A minibinder for the MH1 domain of SMAD1

The target was the MH1 domain of human Mothers against decapentaplegic homolog 1 (SMAD1).

Target sequence: PAVKRLLGWKQGDEEEKWAEKAVDALVKKLKKKKGAMEELEKALSCPGQPSNCVTIPRSLDGRLQVSHRKGLPHVIYCRVWRWPDLQSHHELKPLECCEFPFGSKQKEVCINPYHYKRVESPVLP

Starting binder sequence: GPLSEDDLQRIFIMMFLAERDPEFRRIYRRLGGDDRAVIRLFKENPELWERARRIVEEYERAEERN

Modelled complex:
Amino acid sequence: PAVKRLLGWKQGDEEEKWAEKAVDALVKKLKKKKGAMEELEKALSCPGQPSNCVTIPRSLDGRLQVSHRKGLPHVIYCRVWRWPDLQSHHELKPLECCEFPFGSKQKEVCINPYHYKRVESPVLP
Amino acid sequence: GPLSEDDLQRIFIMMFLAERDPEFRRIYRRLGGDDRAVIRLFKENPELWERARRIVEEYERAEERN
């Protein structure tokens, strides 16, 4: 019983610390872009209101490195702010309003979590 | 079927290299820019894939120094 309780604290602490690093990495990228931080704060604080794309440059392999983990940027930030149990990019579809969705292969990728909706993952072969 | 994260990595690395490396640009054009063909090429040619990854890692290191 005590061991499970202690392991629960460890697991939660590690995920929270990683999420902080992911948000810090995003903030560093957005500070370079006029208005980007404000648009993200608007989207997060008023989720029922329309918001603009908030973009970061797409990495060379499409993944974002945060500490010792890599992941797709839209999945990372959708997991941080909307769905902590999000498993993969197969569960996300961009809204029509999103001009820079991950799947568009553009040099920028939108990480506004309110520009994606969660869907059921298709069965993989 | 659906593309895995590794498949996406293969696609994006090829797109990057085709812009910057004449050999990969020629290969990419021969494949017609087709995602499935790129994935198949790298899965069937692991030495080419490893070389592609090393080149990208060199670009990433150069960018971090600047």

Binding was never measured, and every structure and effect described here was computed by a model that predicts protein structure.

1. Changing Gln9 to Ala, in the binder's first helix, was predicted to be beneficial. The glutamine had lain against target Asp61 and formed a hydrogen bond with it, whereas alanine only grazed target Asp61 and Arg63. The salt bridge from binder Glu5 to target Arg63 also disappeared. These losses do not explain an improvement, although a small side chain that favors helix formation may suit this spot better than a flexible polar one. The candidate became the parent, the design on which further changes were made.

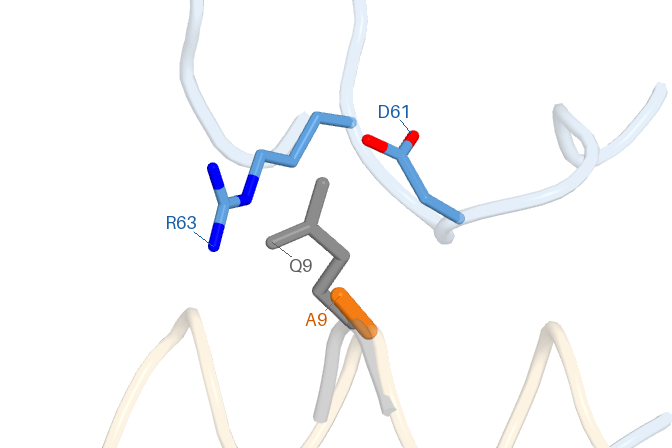
Gln9 to Ala beside target Asp61 and Arg63, with the old side chain in gray, the new one in orange and target residues in blue. Only one of the repeated predictions is pictured each time, with dashes for its possible hydrogen bonds; the text counts only contacts that most of the models share.

2. For Leu3 to Tyr, in the binder's N-terminal loop, the predicted effect was negative. Both residues made a hydrogen bond to target His89 through the backbone, and binder Gly1 gained a backbone hydrogen bond to target His90. The phenol ring thus found no partner of its own, but nothing in the contacts accounted for the decline. Leu3 was retained.

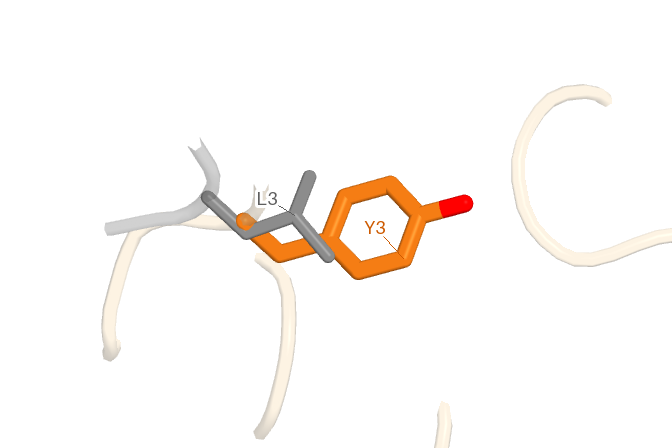
Leu3 to Tyr, with no target residue near enough to be drawn.

3. Pro2 to Glu in the N-terminal loop and Ile55 to Met in the fourth helix were together predicted to be deleterious. Proline had only brushed target His90 and Pro122, while glutamate rested against both and formed a hydrogen bond with the histidine. Binder Glu5 regained its salt bridge to target Arg63, but binder Leu8 lost its packing against target His89. Position 55 had no persistent contact with the target in either form. The cost may have come from a looser loop without proline or from an effect of methionine within the binder, and the two changes could not be separated. Neither was kept.

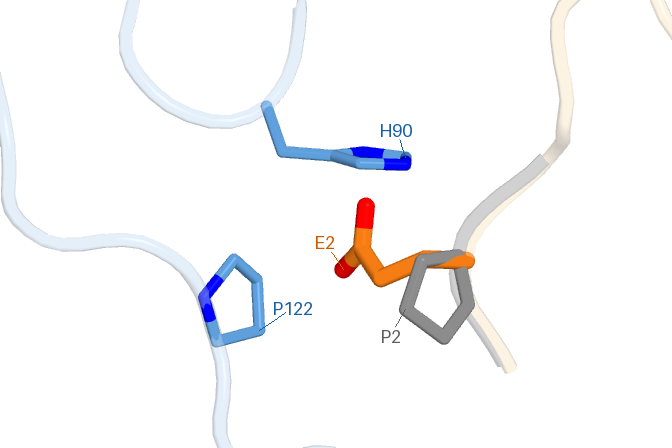
Pro2 to Glu, shown with target His90 and Pro122.

4. Phe16 to Ile, in the first helix, had a strongly negative predicted effect. In the parent, the aromatic ring lay against Leu60 in a target loop. With isoleucine, the binder could no longer be placed reliably on the target, so its new contacts could not be interpreted. Hydrophobic character alone was apparently insufficient, perhaps because a shorter, β-branched side chain cannot cover the leucine as a broad ring does. The parent kept Phe16.

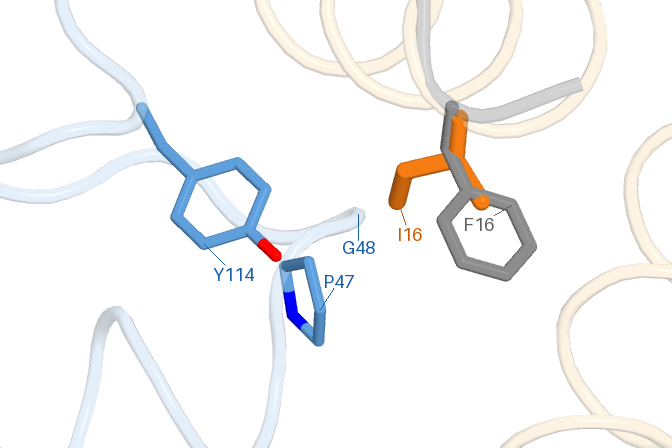
Phe16 to Ile, with the old binder superimposed on the new pose and target Pro47, Gly48 and Tyr114 drawn.

5. The change of Leu8 to Thr, also in the first helix, was predicted to be deleterious. Leucine had touched both His89 and Phe102 of the target, and threonine reached only Phe102. The salt bridge between binder Glu5 and target Arg63 returned without making up the difference. A smaller, partly polar side chain probably filled the space beside these two target rings less well, and the change was dropped.

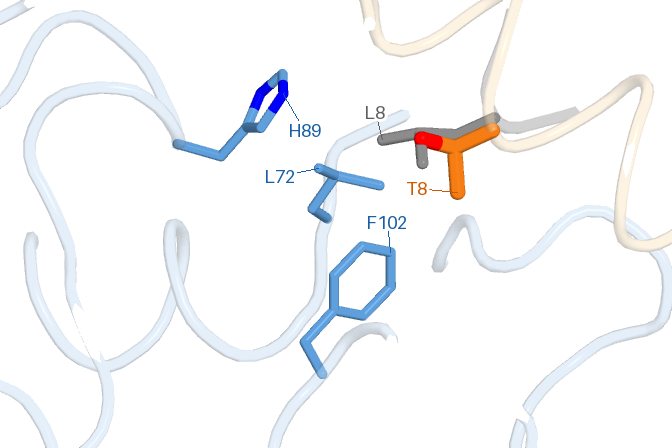
Leu8 to Thr among target Leu72, His89 and Phe102.

6. When Leu3 to Phe in the loop was combined with Glu44 to Arg in the third helix, the predicted effect was negative. Position 3 kept its backbone hydrogen bond to target His89, and position 44 made no lasting target contact with either charge. Binder Glu5 gained a salt bridge to target Arg63 and settled against target His89, while binder Leu8 lost contact with that histidine. The lost packing may have mattered, but the result could not be assigned to either change alone. The parent stood.

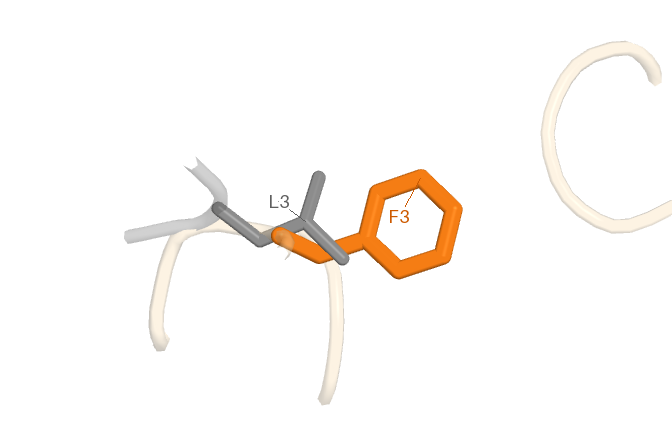
Leu3 to Phe, with no target residue within drawing distance.

7. Leu3 to Ser was predicted to be deleterious. The backbone hydrogen bond from this position moved from target His89 to target His90, and binder Leu8 exchanged its contact with target His89 for one with target Leu72. A plausible reading is that a small polar residue let the loop settle differently and drew the start of the helix with it. A side chain can matter in this way even where the backbone makes the contact. Serine was not carried forward.

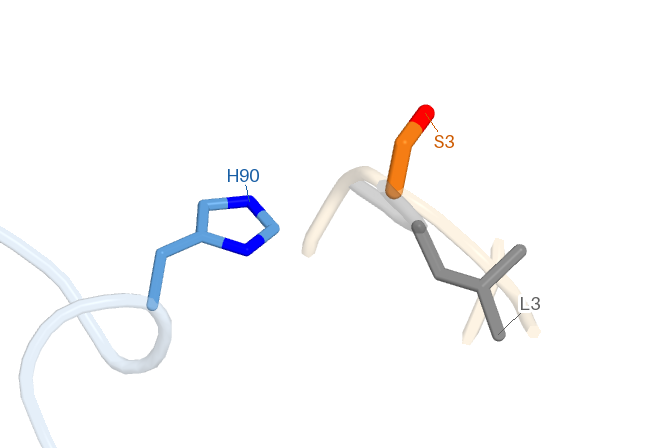
Leu3 to Ser next to target His90.

8. This candidate paired the reversion Ala9 to Gln with Glu50 to Arg in the fourth helix, and its predicted effect was negative. Glutamine recovered its packing and hydrogen bond with target Asp61, and binder Glu5 again formed a salt bridge with target Arg63. Neither residue at position 50 engaged the target consistently. The result agreed with candidate 1, which had isolated the preference for alanine, although Arg50 may also have contributed. Polar groups must shed water to pair at an interface, which may be why the restored bonds brought no net gain. Both changes were discarded.

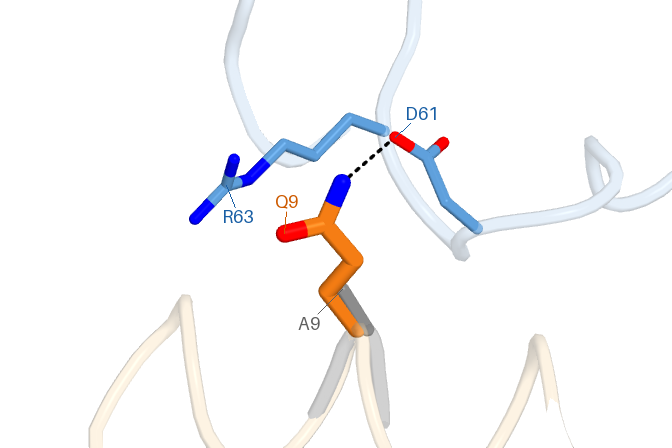
Ala9 to Gln, shown with target Asp61 and Arg63.

9. Two changes in the first helix, Glu5 to Asp and Met15 to Asn, were jointly predicted to be strongly deleterious. In the parent, Glu5 had rested on target Leu72 and Met15 on target Lys105. The candidate had no dependable predicted arrangement on the target. Both changes shortened a side chain, and asparagine also removed a nonpolar surface suited to the hydrocarbon stem of a lysine. Either or both could have been responsible, and the parent was left as it was.

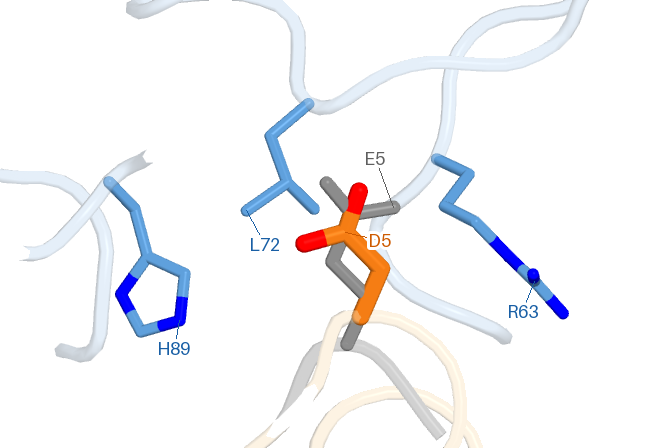
Glu5 to Asp near target Arg63, Leu72 and His89.

10. Combining Glu5 to Asp with Leu8 to Phe gave a slightly positive predicted effect. Aspartate preserved the contact with target Leu72 and added a hydrogen bond to target His89. Phenylalanine, about one helical turn away, lay against target His89 and Phe102 as leucine had. The small gain could have arisen from the new hydrogen bond or from placing a ring among other rings, and this candidate alone could not distinguish them. It became the parent, carrying Asp5, Phe8 and Ala9.

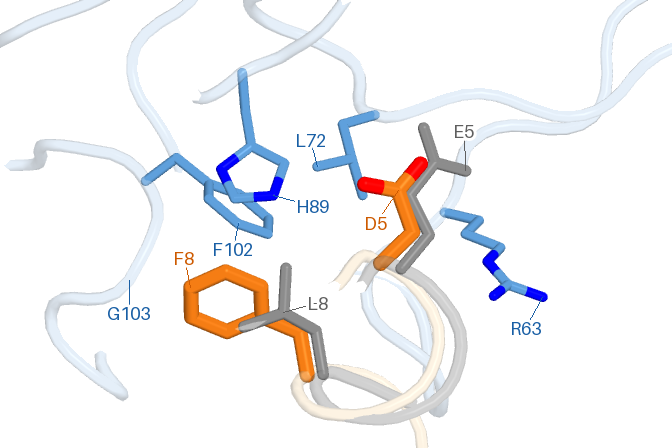
Leu8 to Phe and Glu5 to Asp, with target Arg63, Leu72, His89, Phe102 and Gly103.

11. Reverting Phe8 to Leu while retaining Asp5 was predicted to be strongly deleterious. Leucine touched the same target residues, His89 and Phe102, but binder Asp5 lost its hydrogen bond to His89. New backbone hydrogen bonds, from binder Leu3 to target His90 and from binder Ile13 to target Leu60, did not compensate. This single change isolated the value of phenylalanine alongside Asp5. The larger ring probably filled the site more completely and may have helped position the neighboring turn of helix. Phe8 stayed.

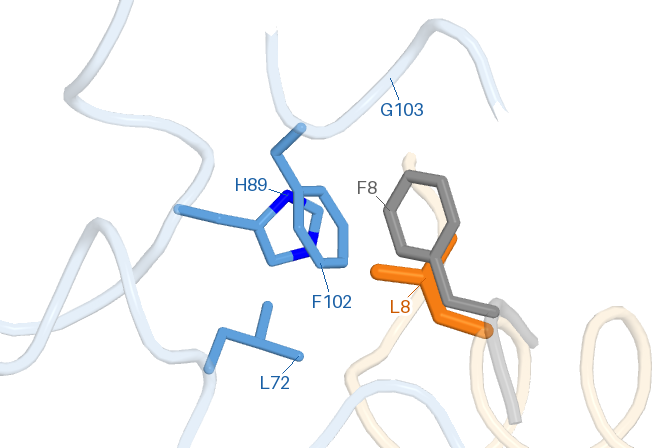
Phe8 to Leu among target Leu72, His89, Phe102 and Gly103.

12. For the other reversion, Asp5 to Glu with Phe8 retained, the predicted effect was strongly positive. Glutamate kept the contact with target Leu72 and replaced the hydrogen bond to target His89 with a salt bridge to target Arg63. Binder Phe8 lost its contact with His89 but remained against target Phe102. The extra methylene group presumably let the carboxylate reach the arginine while the chain still lay on the leucine. The gain in candidate 10 therefore appeared to have come from Phe8, partly masked by Asp5. This candidate became the parent.

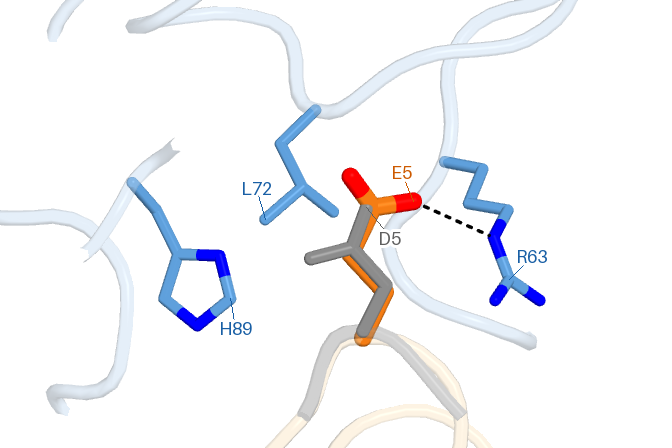
Asp5 to Glu beside target Arg63, Leu72 and His89.

13. Tyr59 to Met, in the fourth helix, was predicted to be strongly deleterious. Tyrosine had made only glancing contact with target Leu60, and methionine had no regular contact with the target. So small a loss does not explain so large an effect. The ring may have supported the binder's own packing around the residues that meet Leu60, but this remained conjecture. Tyr59 was retained.

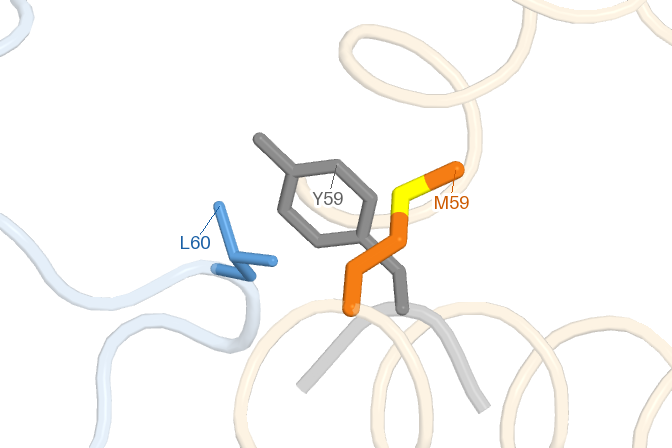
Tyr59 to Met, shown with target Leu60.

14. Made on its own, Leu3 to Phe was predicted to be essentially neutral. The backbone hydrogen bond to target His89 persisted. Binder Pro2 gained a contact with target Leu124 and binder Glu19 a salt bridge with target Lys107, while binder Phe12 lost contact with target Lys105. These shifts may have roughly cancelled. The result raised the possibility that Arg44 had caused the decline in candidate 6, although the parents differed. The change was not adopted.

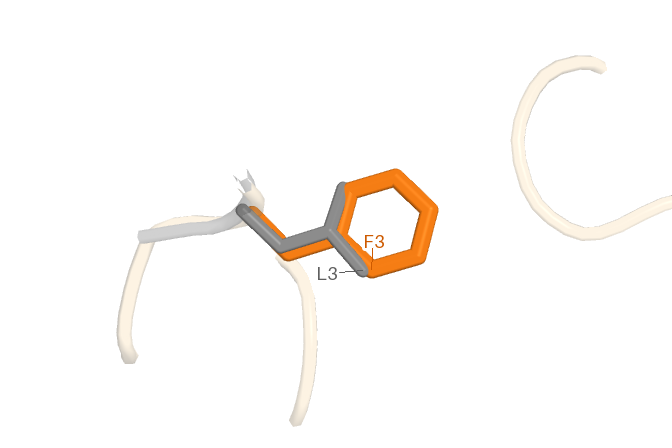
Leu3 to Phe, with no target residue close enough to appear.

The best design overall was candidate 12. It differed from the starting binder by Leu8 to Phe and Gln9 to Ala, whose combined predicted effect was strongly positive, and its interface was modelled with confidence.

Final binder sequence: GPLSEDDFARIFIMMFLAERDPEFRRIYRRLGGDDRAVIRLFKENPELWERARRIVEEYERAEERN

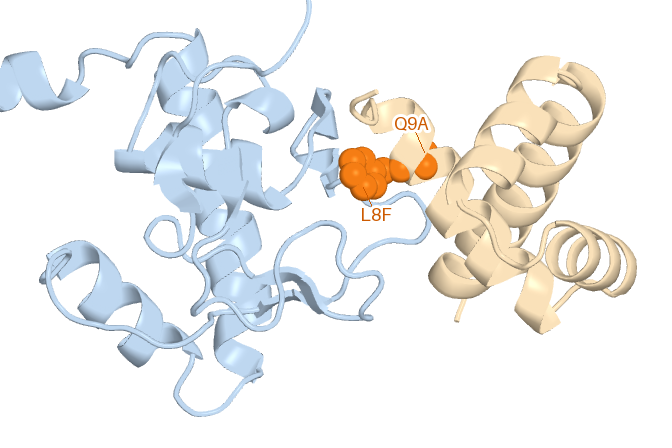
The whole final complex, with the target in pale blue, the binder in pale orange and the changed side chains, Phe8 and Ala9, as orange spheres.

The predictions favor a binder that lays one helix across a target surface made mostly of loops, presenting aromatic side chains on successive turns. At binder position 8, facing target Phe102, phenylalanine was preferred to leucine, and leucine to threonine. At position 16, against target Leu60, phenylalanine was much preferred to isoleucine. Between them, binder Phe12 contacted target Arg58, Asp61, Gly62, Phe102 and Lys105, although it was never varied. Beside these rings, the predictions favor a small alanine at position 9 against target Asp61, and a glutamate at position 5, long enough to touch target Leu72 and pair with target Arg63.

Other binder contacts surrounded this core without being tested singly. Asp6 and Asp35 formed salt bridges with target Arg63 and Lys105, respectively. Ile13 lay against target Asp61, Met15 against target Lys105, and Val56 and Glu60 against target Leu60, while Pro2 touched target His90 and Val123. Binder position 3 held target His89 through its backbone, and accepted leucine or, in the final setting, phenylalanine.

The predictions argue against replacing the binder's rings at positions 8, 16 and 59 with smaller side chains, shortening Glu5, or placing tyrosine or serine at position 3. They also give little reason to pursue hydrogen bonds for their own sake, since binder Gln9 and Asp5 each made one and each was bettered by a residue that gave it up.